User: The target is the medium/long-chain acyl-CoA thioesterase YigI, and the binder is a minibinder.
Target sequence: MDIRHVIEQEIPYDRFLGLLVEEIRPGYARLRMPYRPEFIGDPRRPALHGGLISMLVDTCGGSAVWAACSVRDRVATIDMRVDYLRPADPADLIAIGEVKLLGNRVGNATVQIFSANNPDVVIAEGRAVYNIRKAGAKAPDNVCIPIGNP
Starting binder sequence: SMEFLRLTPKSKKGEQLIKDFLKFYKRAKKKYPNSAKKFREAILRYVKDEIIAQGGLVEVEIYQ

Predicted starting complex, target first:
């Protein structure tokens, strides 16, 4: 089972939002959120809803952690902090998530959000911690383990 | 960015090789707590010598 397919097609909320995986590998995820008018939070600006930004931070950090796990493992958010640095103009959003610490039961990731039409400006930053539940004692499909950070 | 090793067993013998590797991994982590370079070199040397040398029993992938 391919983690890109699961994120784009099998997770109902991600599919509903039209979330796209541009790149994913163990410890790294790059996601695109295509713009829709329903994502506007302040129509007078206009600006995208802050809750959309928070969701994207949460999902992108989780995807980066999950990509370093077995696909049957479960990843659930423990804690998340989001700094909203600038209003998000109505455009596609890009999220980049990177794992900073990976243990047996916990993953820590950072996420940066920027607009696809202004990639030099970070509009939000996030930091999140995820619980990892291994699928069980069955022989796993593979073992994925960090070798660059002892 | 963080570097990852993925090991996929192709047989029961491959599963045992991975179990032996994980024991070595724990020892190497304790032996090189302050040198990521020495730790990485030890892990990759073990994989080359003890896993890849066994020929096709474990699929080995490295992600950066």
């Amino acid at each position: 089972m391919d983690i890109r397919h699961v994120i784009e097609q099998e997770i109902p909320y991600d599919r509903f939002l039209g979330l796209l995986v541009e790149e994913i590998r163990p410890g790294y995820a790059r996601l695109r959120m295509p713009y829709r008018p329903e994502f506007i939070g302040d129509p007078r600006r206009p600006a995208l809803h802050g809750g959309l930004i928070s969701m994207l931070v949460d999902t992108c950090g989780g995807s980066a952690v999950w990509a370093a796990c077995s696909v049957r493992d479960r990843v659930a958010t423990i804690d998340m902090r989001v700094d909203y640095l600038r209003p998000a103009d109505p455009a596609d959003l890009i999220a980049i998530g990177e794992v900073k610490l990976l243990g047996n039961r916990v993953g820590n990731a950072t996420v940066q959000i920027f607009s696809a039409n202004n990639p030099d400006v970070v509009i939000a930053e996030g930091r999140a911690v995820y619980n990892i539940r291994k699928a069980g004692a069955k022989a796993p499909d593979n073992v994925c383990i960090p070798i660059g950070n002892p | 960015s963080m570097e990852f090793l993925r090991l996929t067993p192709k047989s029961k013998k491959g599963e045992q090789l991975i179990k032996d590797f994980l024991k070595f991994y724990k020892r190497a982590k304790k032996k090189y707590p302050n040198s990521a370079k020495k730790f990485r070199e030890a892990i990759l040397r073990y994989v080359k010598d003890e896993i890849i040398a066994q020929g096709g029993l474990v699929e080995v992938e490295i992600y950066q």
Structures and outcomes alike are computed: each binding call rests on how a predicted interface scores, not on a measurement. Take L7→R first. Is predicted binding to the target worse or better with it?

Reply: Far worse, by prediction, so the start remains the running best. L7 sits in the binder's first strand, where its backbone hydrogen-bonds with the backbone of the target's V143. With R7 the model finds no dependable placement, so no new contacts can be read. A long, charged side chain probably suits this strand position poorly.

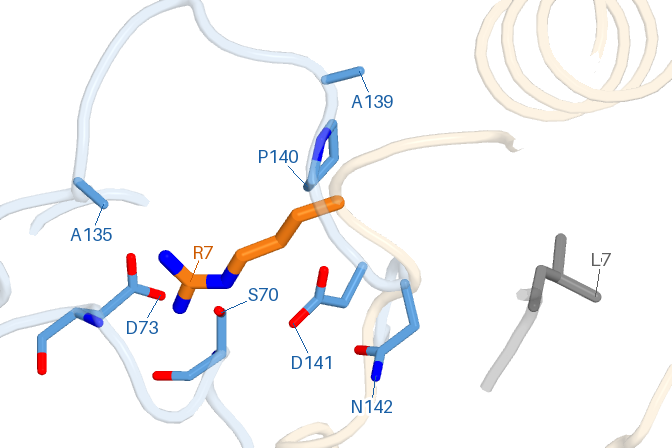
L7→R, with the old side chain gray, the new one orange and target residues including D141 and N142 blue. These views use one predicted model apiece and draw its polar contacts as dashes; some don't hold up in repeat predictions, and the text doesn't count them.

User: Does E3→R + F4→T + R6→E strengthen the binder's predicted hold on the target?

Reply: No, the predicted hold weakens, and the start stays. E3, in the loop before strand 1, pairs through its backbone with the target's I147 and touches it. F4 lies against P26, G27, A68, L102, C144, I145 and P146 of the target. R6's side chain hydrogen-bonds to the backbone of A67 and rests on N142. The variant's pose is too uncertain to show what replaces these. Small, polar threonine probably offers F4's greasy neighbours less, but the three replacements can't be separated.

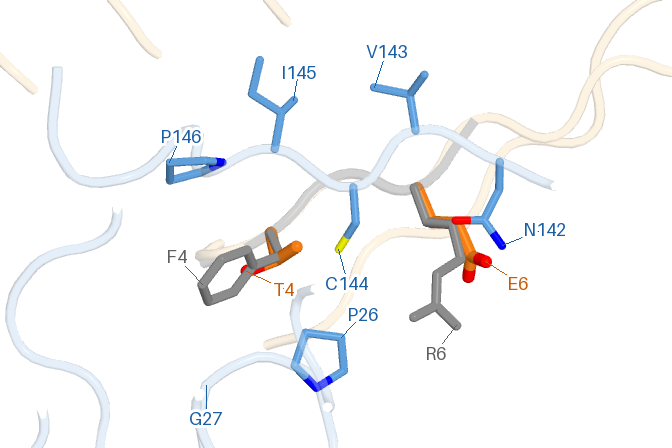
F4→T and R6→E, with the variant laid onto the earlier pose, near target residues P26, N142, C144 and I145.

User: Which direction does predicted binding move with F4→I + R40→V?

Reply: Downward, so neither replacement is kept. F4 has the broad set of target contacts just described, while R40, on the second helix, only grazes the target's I147. The new pose isn't trustworthy enough to list contacts. Isoleucine stays greasy but lacks an aromatic ring, which may matter at position 4. R40→V could also contribute.

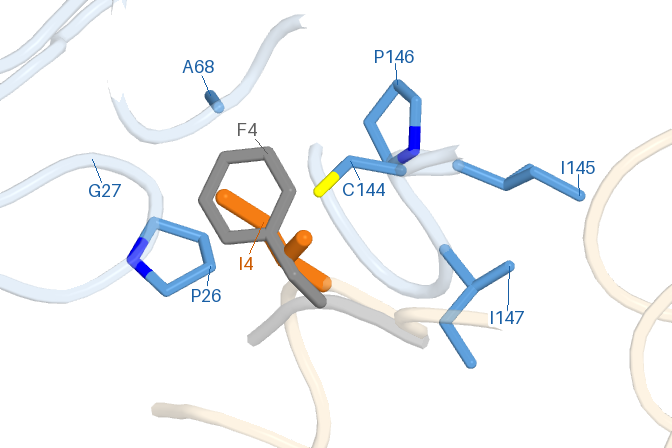
F4→I beside target residues P26, A68, C144, I145 and P146.

User: Report the expected binding outcome of T8→R + F21→K relative to the running best.

Reply: Likely much impaired, and the start still stands. T8, on strand 1, rests against the target's N142. F21, on the first helix, lightly touches I145. The model can't settle the variant at the interface, so the new side chains' contacts are unknown. Putting a charged lysine near greasy I145 is a likely cost, though T8→R may be as much to blame.

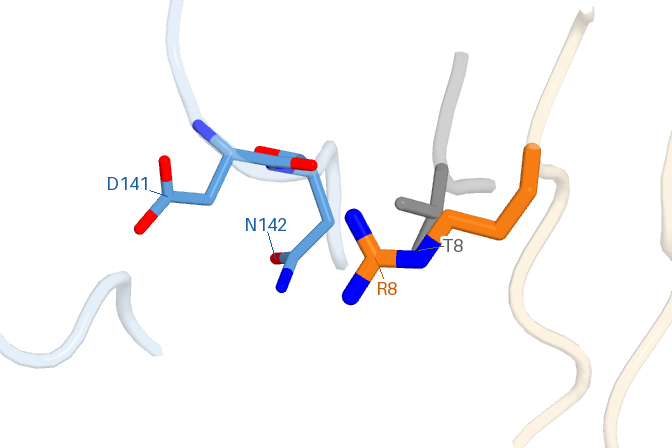
T8→R, with the variant laid onto the earlier pose, near target residues D141 and N142.

User: If we make E3→L + F4→Y + K29→Y, do we lose predicted affinity?

Reply: Yes, predicted affinity falls, and the start is retained. E3 touches I147 and F4 fills its place among P26, A68, C144, I145 and their neighbours on the target. K29, on helix 1, has no steady target contact to lose. No reliable pose emerges for the variant. Tyrosine keeps F4's ring but adds a polar hydroxyl, perhaps unwelcome in such greasy company. The trio leaves the cause open.

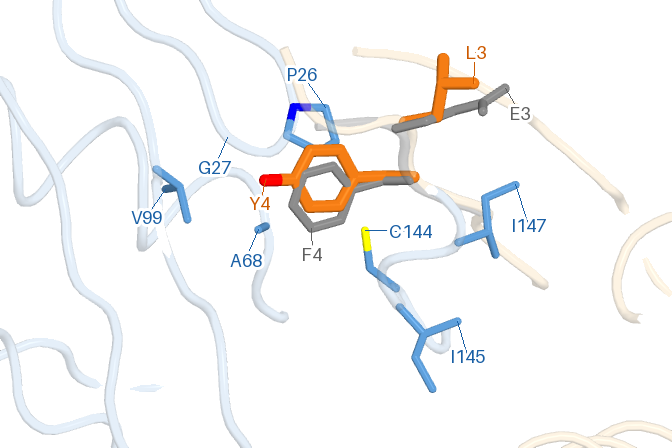
F4→Y and E3→L, with the variant laid onto the earlier pose, near target residues P26, A68, C144, I145 and I147.

User: State how L5→V + Y25→L + F39→Y alters the predicted interaction between binder and target.

Reply: The interaction is enhanced, by prediction, and all three replacements carry forward. On strand 1, V5 keeps L5's backbone hydrogen bond with the target's I145 and its contact with I147. On helix 1, L25 still touches I145 but gives up Y25's side-chain hydrogen bond to the backbone of P146. On helix 2, F39 met only I147, whereas Y39 also reaches N149 and P150. Elsewhere, R6 gains a hydrogen bond to N142 and touches C144, and R40 now rests on I147. Y39's wider contact may help, but the gain belongs to the set.

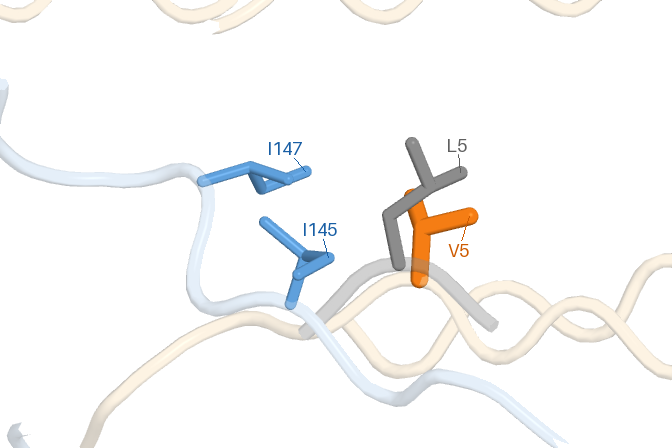
L5→V beside target residues I145 and I147.

User: Is predicted binding worse or better with E15→T + A36→I + Y63→M?

Reply: Far worse, so the running best is unchanged. E15, on helix 1, has no steady target contact. A36, on helix 2, skims G148, N149 and P150. Y63, on the binder's second strand, lies against the target's R25 and P26. The variant has no pose firm enough to compare. Losing Y63's aromatic ring is a plausible cost, though not an isolated one.

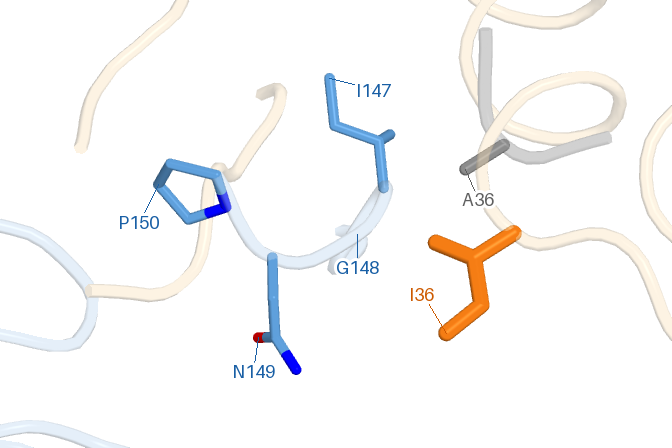
A36→I near target residues I147, G148, N149 and P150.

User: Does V5→A + R6→K + Y63→L strengthen the predicted hold on the target?

Reply: No, it gets much weaker by prediction, and nothing is kept. V5 touches I147 as well as pairing with I145. R6's side chain now hydrogen-bonds to N142 and to the backbones of A67 and C69, all on the target. Y63 rests on R25 and P26. What the replacements do instead can't be read from so unsure a pose. Alanine's smaller side chain probably gives I147 less to touch, but any of the three could drive the drop.

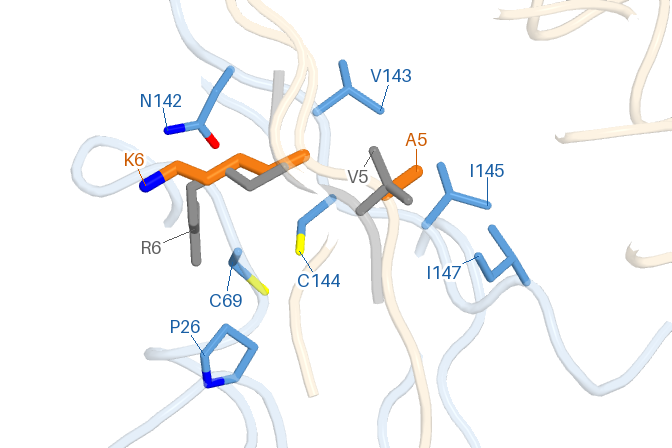
R6→K and V5→A near target residues C69, N142, C144, I145 and I147.

User: Which direction does predicted binding move with P9→A + I18→V?

Reply: Upward, and both replacements join the running best. At the end of strand 1, P9 only brushed the target's P140, D141 and N142, while A9 forms a backbone hydrogen bond with D141 and rests on it. On helix 1, I18 touched V143, and V18 touches both V143 and P140. L7 now meets V143 too, M2 reaches L102, and T8 swaps its contact with N142 for a hydrogen bond. F4 leaves G27. Removing proline's rigid ring may be what lets position 9 pair, but I18→V came with it.

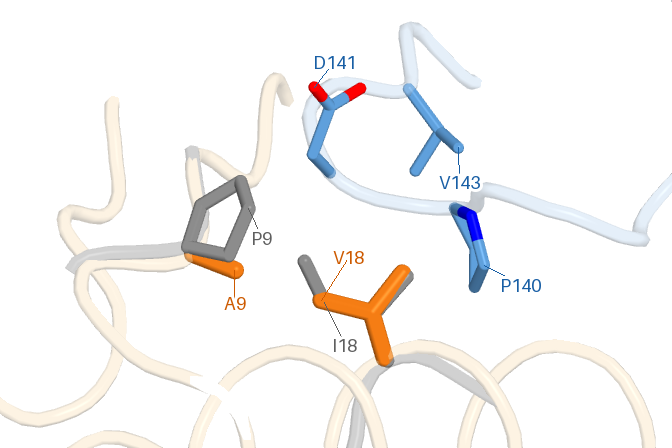
P9→A and I18→V, with the old binder laid onto the new pose, near target residues P140, D141 and V143.

User: Report the expected binding outcome of L7→F + A9→I relative to the running best.

Reply: Likely far worse than the running best, which stays. Both backbone hydrogen bonds survive, position 7 with V143 and position 9 with D141. The side chains fare differently: F7 leaves V143 for I145, and I9 no longer rests on D141. R6 loses its hydrogen bond to N142, and V18 loses P140. L22 gains I145. The bulkier side chains probably disturb their surroundings, though which one matters more is unclear.

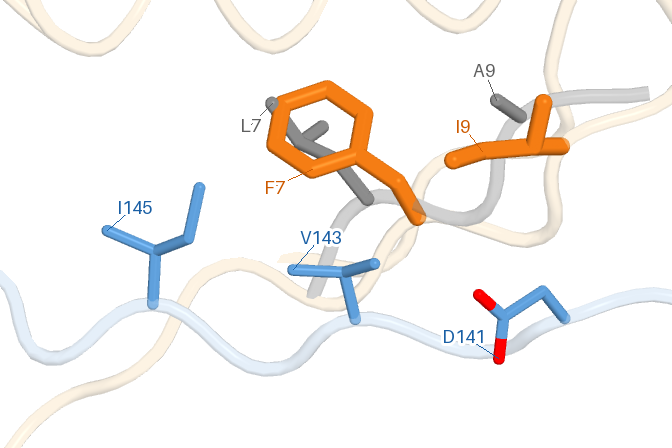
L7→F and A9→I, with the old binder laid onto the new pose, near target residues D141, V143 and I145.

User: If we make V5→L, do we lose predicted affinity?

Reply: Yes, predicted affinity falls, and V5 is retained. L5 keeps the backbone hydrogen bond with I145 and touches both I145 and I147, where V5 touched only I147. Yet M2 loses L102 and L44 loses I147, while F4 regains G27. Leucine's extra size may unsettle these neighbours. As the only replacement here, it isolates a predicted preference for valine over leucine in this background.

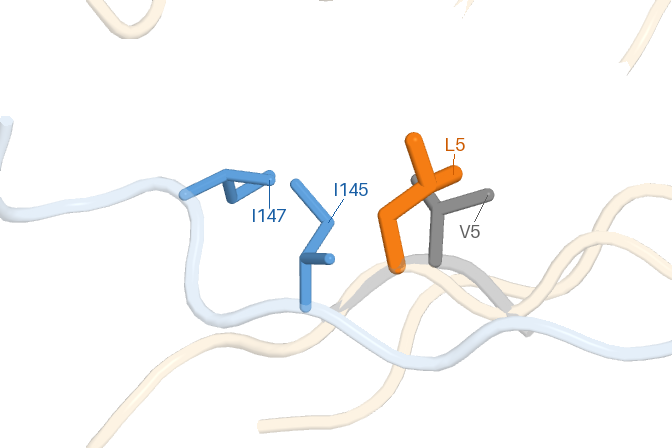
V5→L beside target residues I145 and I147.

User: State how E3→R + Y39→H alters the predicted interaction between binder and target.

Reply: It is diminished, by prediction, so neither replacement is kept. R3 preserves E3's backbone hydrogen bond and contact with the target's I147. H39 gives up Y39's contacts with I147, N149 and P150 for a side-chain hydrogen bond to the backbone of G148, which A36 now touches as well. Histidine's smaller ring probably covers less of the target, but the charge reversal at position 3 may also count.

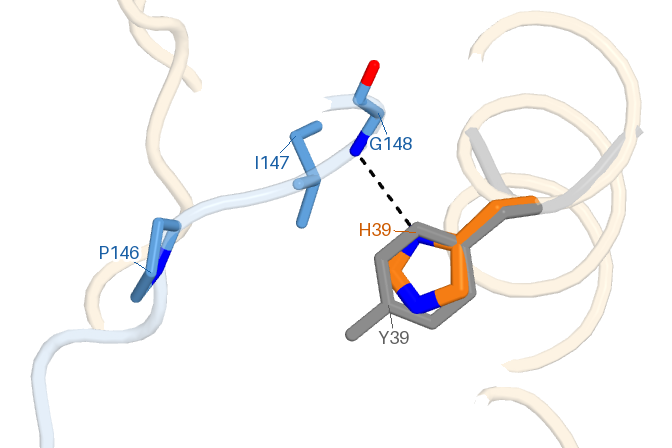
Y39→H, with the old binder laid onto the new pose, near target residues P146, I147 and G148.

User: Is predicted binding worse or better with E3→L + V5→I + F21→E?

Reply: Worse, and the running best holds. L3 keeps I147 and adds a backbone hydrogen bond with G148, and I5 repeats V5's contacts. F21 had rested on the target's I145, but E21 has no steady contact. F4 also leaves I145, and R6 no longer rests on N142. A charged glutamate is probably a poor substitute for a greasy ring beside I145, though the other two replacements may share the cost.

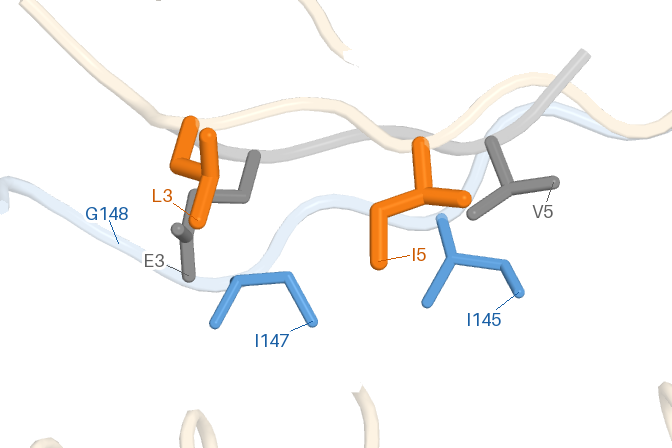
E3→L and V5→I near target residues I145, I147 and G148.

User: Does E3→L + R6→W + T8→S strengthen the predicted hold on the target?

Reply: No, the predicted hold becomes much weaker, and all three are dropped. R6 hydrogen-bonds to N142 and to the backbones of A67 and C69, T8 hydrogen-bonds to N142, and E3 meets I147. The variant's placement is too doubtful to say what survives. Tryptophan lacks arginine's charge and probably can't match its several hydrogen bonds. Still, the drop belongs to the group.

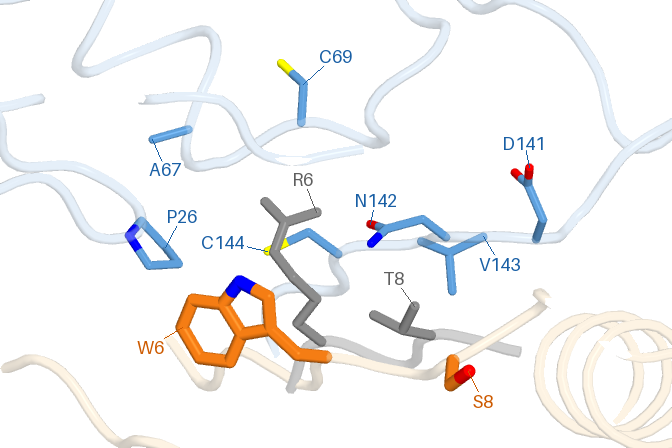
R6→W and T8→S, with the variant laid onto the earlier pose, near target residues A67, C69, N142 and C144.

User: Which direction does predicted binding move with E15→A + P33→R + R40→Y?

Reply: Downward, so the running best stays. E15 touches the target's D141 despite their like charges, while A15 only grazes P140. R33, in the loop between the helices, brushes P150 just as P33 did, and Y40 still rests on I147. L44 loses I147. Removing a like-charge pair might have been expected to help, and these modest contact changes don't clearly explain the result.

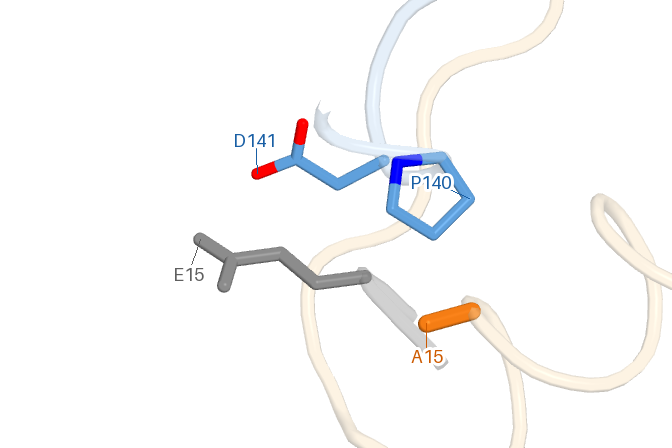
E15→A near target residues P140 and D141.

User: Report the expected binding outcome of K19→L relative to the running best.

Reply: Likely improved, and L19 is carried forward. On helix 1, K19 barely met the target's A137 and P140, whereas L19 rests firmly on both. E15 also gains P140, while M2 loses L102. A greasy side chain probably suits these two nonpolar residues better than a charged one. Only this replacement was made, so the predicted gain is its own.

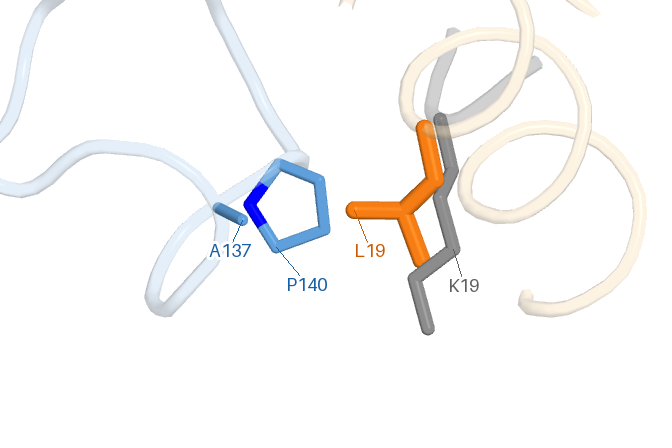
K19→L beside target residues A137 and P140.

User: If we make F4→V + R6→L + F21→M, do we lose predicted affinity?

Reply: Yes, predicted affinity falls a long way, and none of these is kept. F4 covers P26, A68, L102, C144, I145 and P146, R6 hydrogen-bonds to N142 and the backbones of A67 and C69, and F21 touches I145. The model offers no secure pose for their successors. Leucine can't make side-chain hydrogen bonds as R6 does, and valine is much smaller than phenylalanine. Either could plausibly hurt, and the shares are unknown.

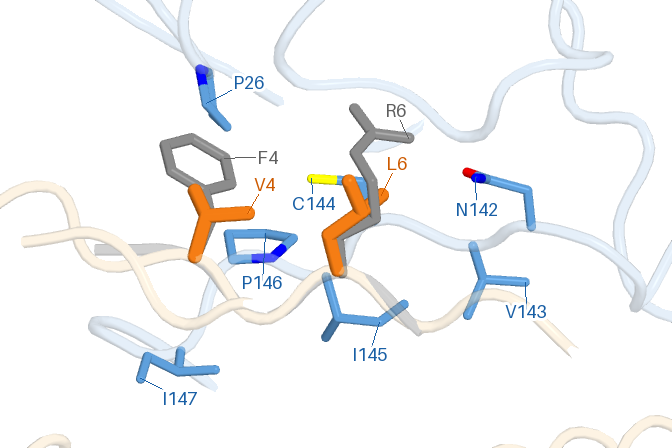
R6→L and F4→V, with the variant laid onto the earlier pose, near target residues P26, N142, C144 and I145.

User: State how V18→W + A36→T alters the predicted interaction between binder and target.

Reply: It is greatly diminished, by prediction, so V18 and A36 remain. W18 still touches the target's P140 and V143, and T36 only skims I147 and G148. The losses lie on strand 1: L7 leaves V143, T8 loses its hydrogen bond to N142, and A9 loses its backbone hydrogen bond with D141. Tryptophan's bulk probably disturbs that strand, though A36→T isn't ruled out.

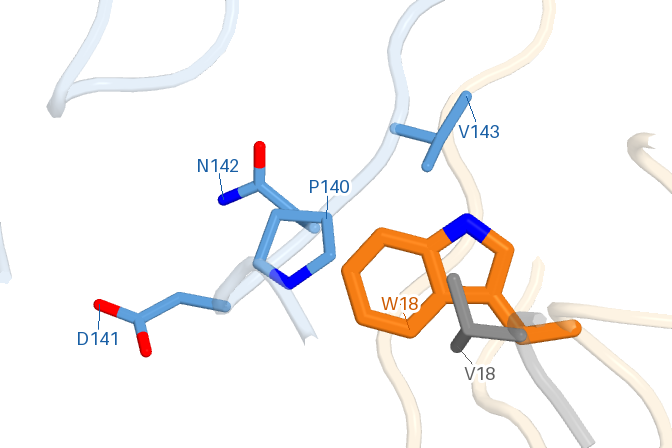
V18→W near target residues P140, D141, N142 and V143.

User: Is predicted binding worse or better with E3→L + L7→I + A9→S?

Reply: Far worse, and the replacements are rejected. L3 matches E3's contacts with I147. I7 and S9 keep their backbone hydrogen bonds with V143 and D141, but their side chains no longer rest on those residues. F4 leaves I145, E15 loses P140, and L19 loses A137. The weakened side-chain contact along strand 1 may explain the drop, without showing which replacement begins it.

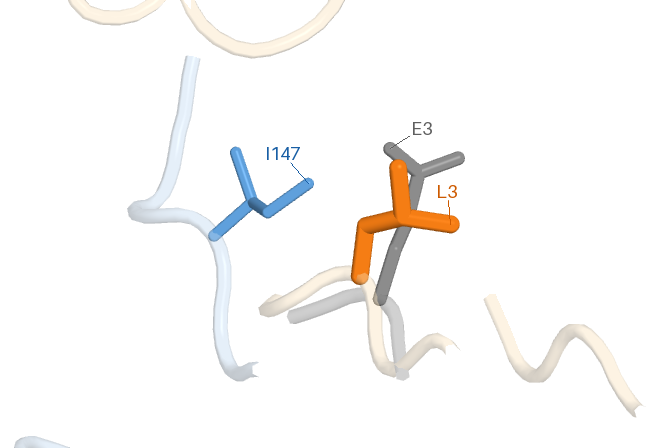
E3→L beside target residue I147.

User: Which design is best overall, and what does this target want from a binder?

Reply: The best is the start plus L5→V + Y25→L + F39→Y + P9→A + I18→V + K19→L, predicted to bind far better than the start.
Final binder sequence: SMEFVRLTAKSKKGEQLVLDFLKFLKRAKKKYPNSAKKYREAILRYVKDEIIAQGGLVEVEIYQ

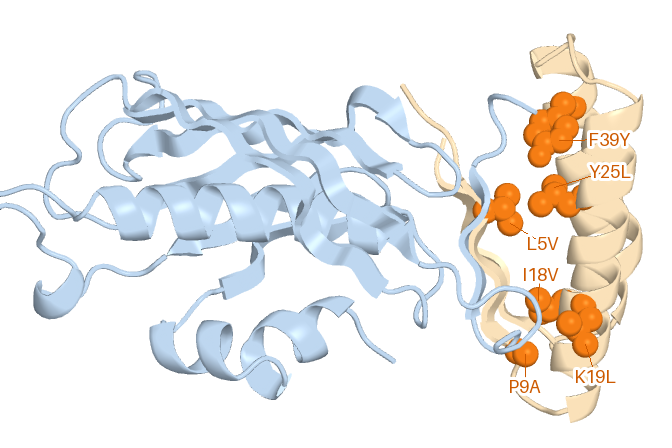
The whole final complex, target pale blue and binder pale orange, with side chains that differ from the start as orange spheres.

The predictions favor a first strand that pairs with the target's 141–147 stretch through the backbones of E3, V5, L7 and A9. Along it, they favor phenylalanine at 4, since threonine, isoleucine, tyrosine and valine all came with losses, though always in company. They favor valine at 5, clearly over leucine, and arginine at 6 for its hydrogen bonds, with the same caution about company. Leucine suits 7, where arginine alone was far worse, and small alanine suits 9.

On the helices, the clearest lesson is greasy leucine at 19, against A137 and P140. Compact valine at 18, a greasy ring at 21 and tyrosine at 39 also look favored, as does tyrosine at 63 on the second strand, but none of these was tested alone. Avoid charge at 7, and probably at 21. Be wary of extra bulk at 7, 9 and 18, and don't assume that keeping a backbone hydrogen bond keeps predicted binding.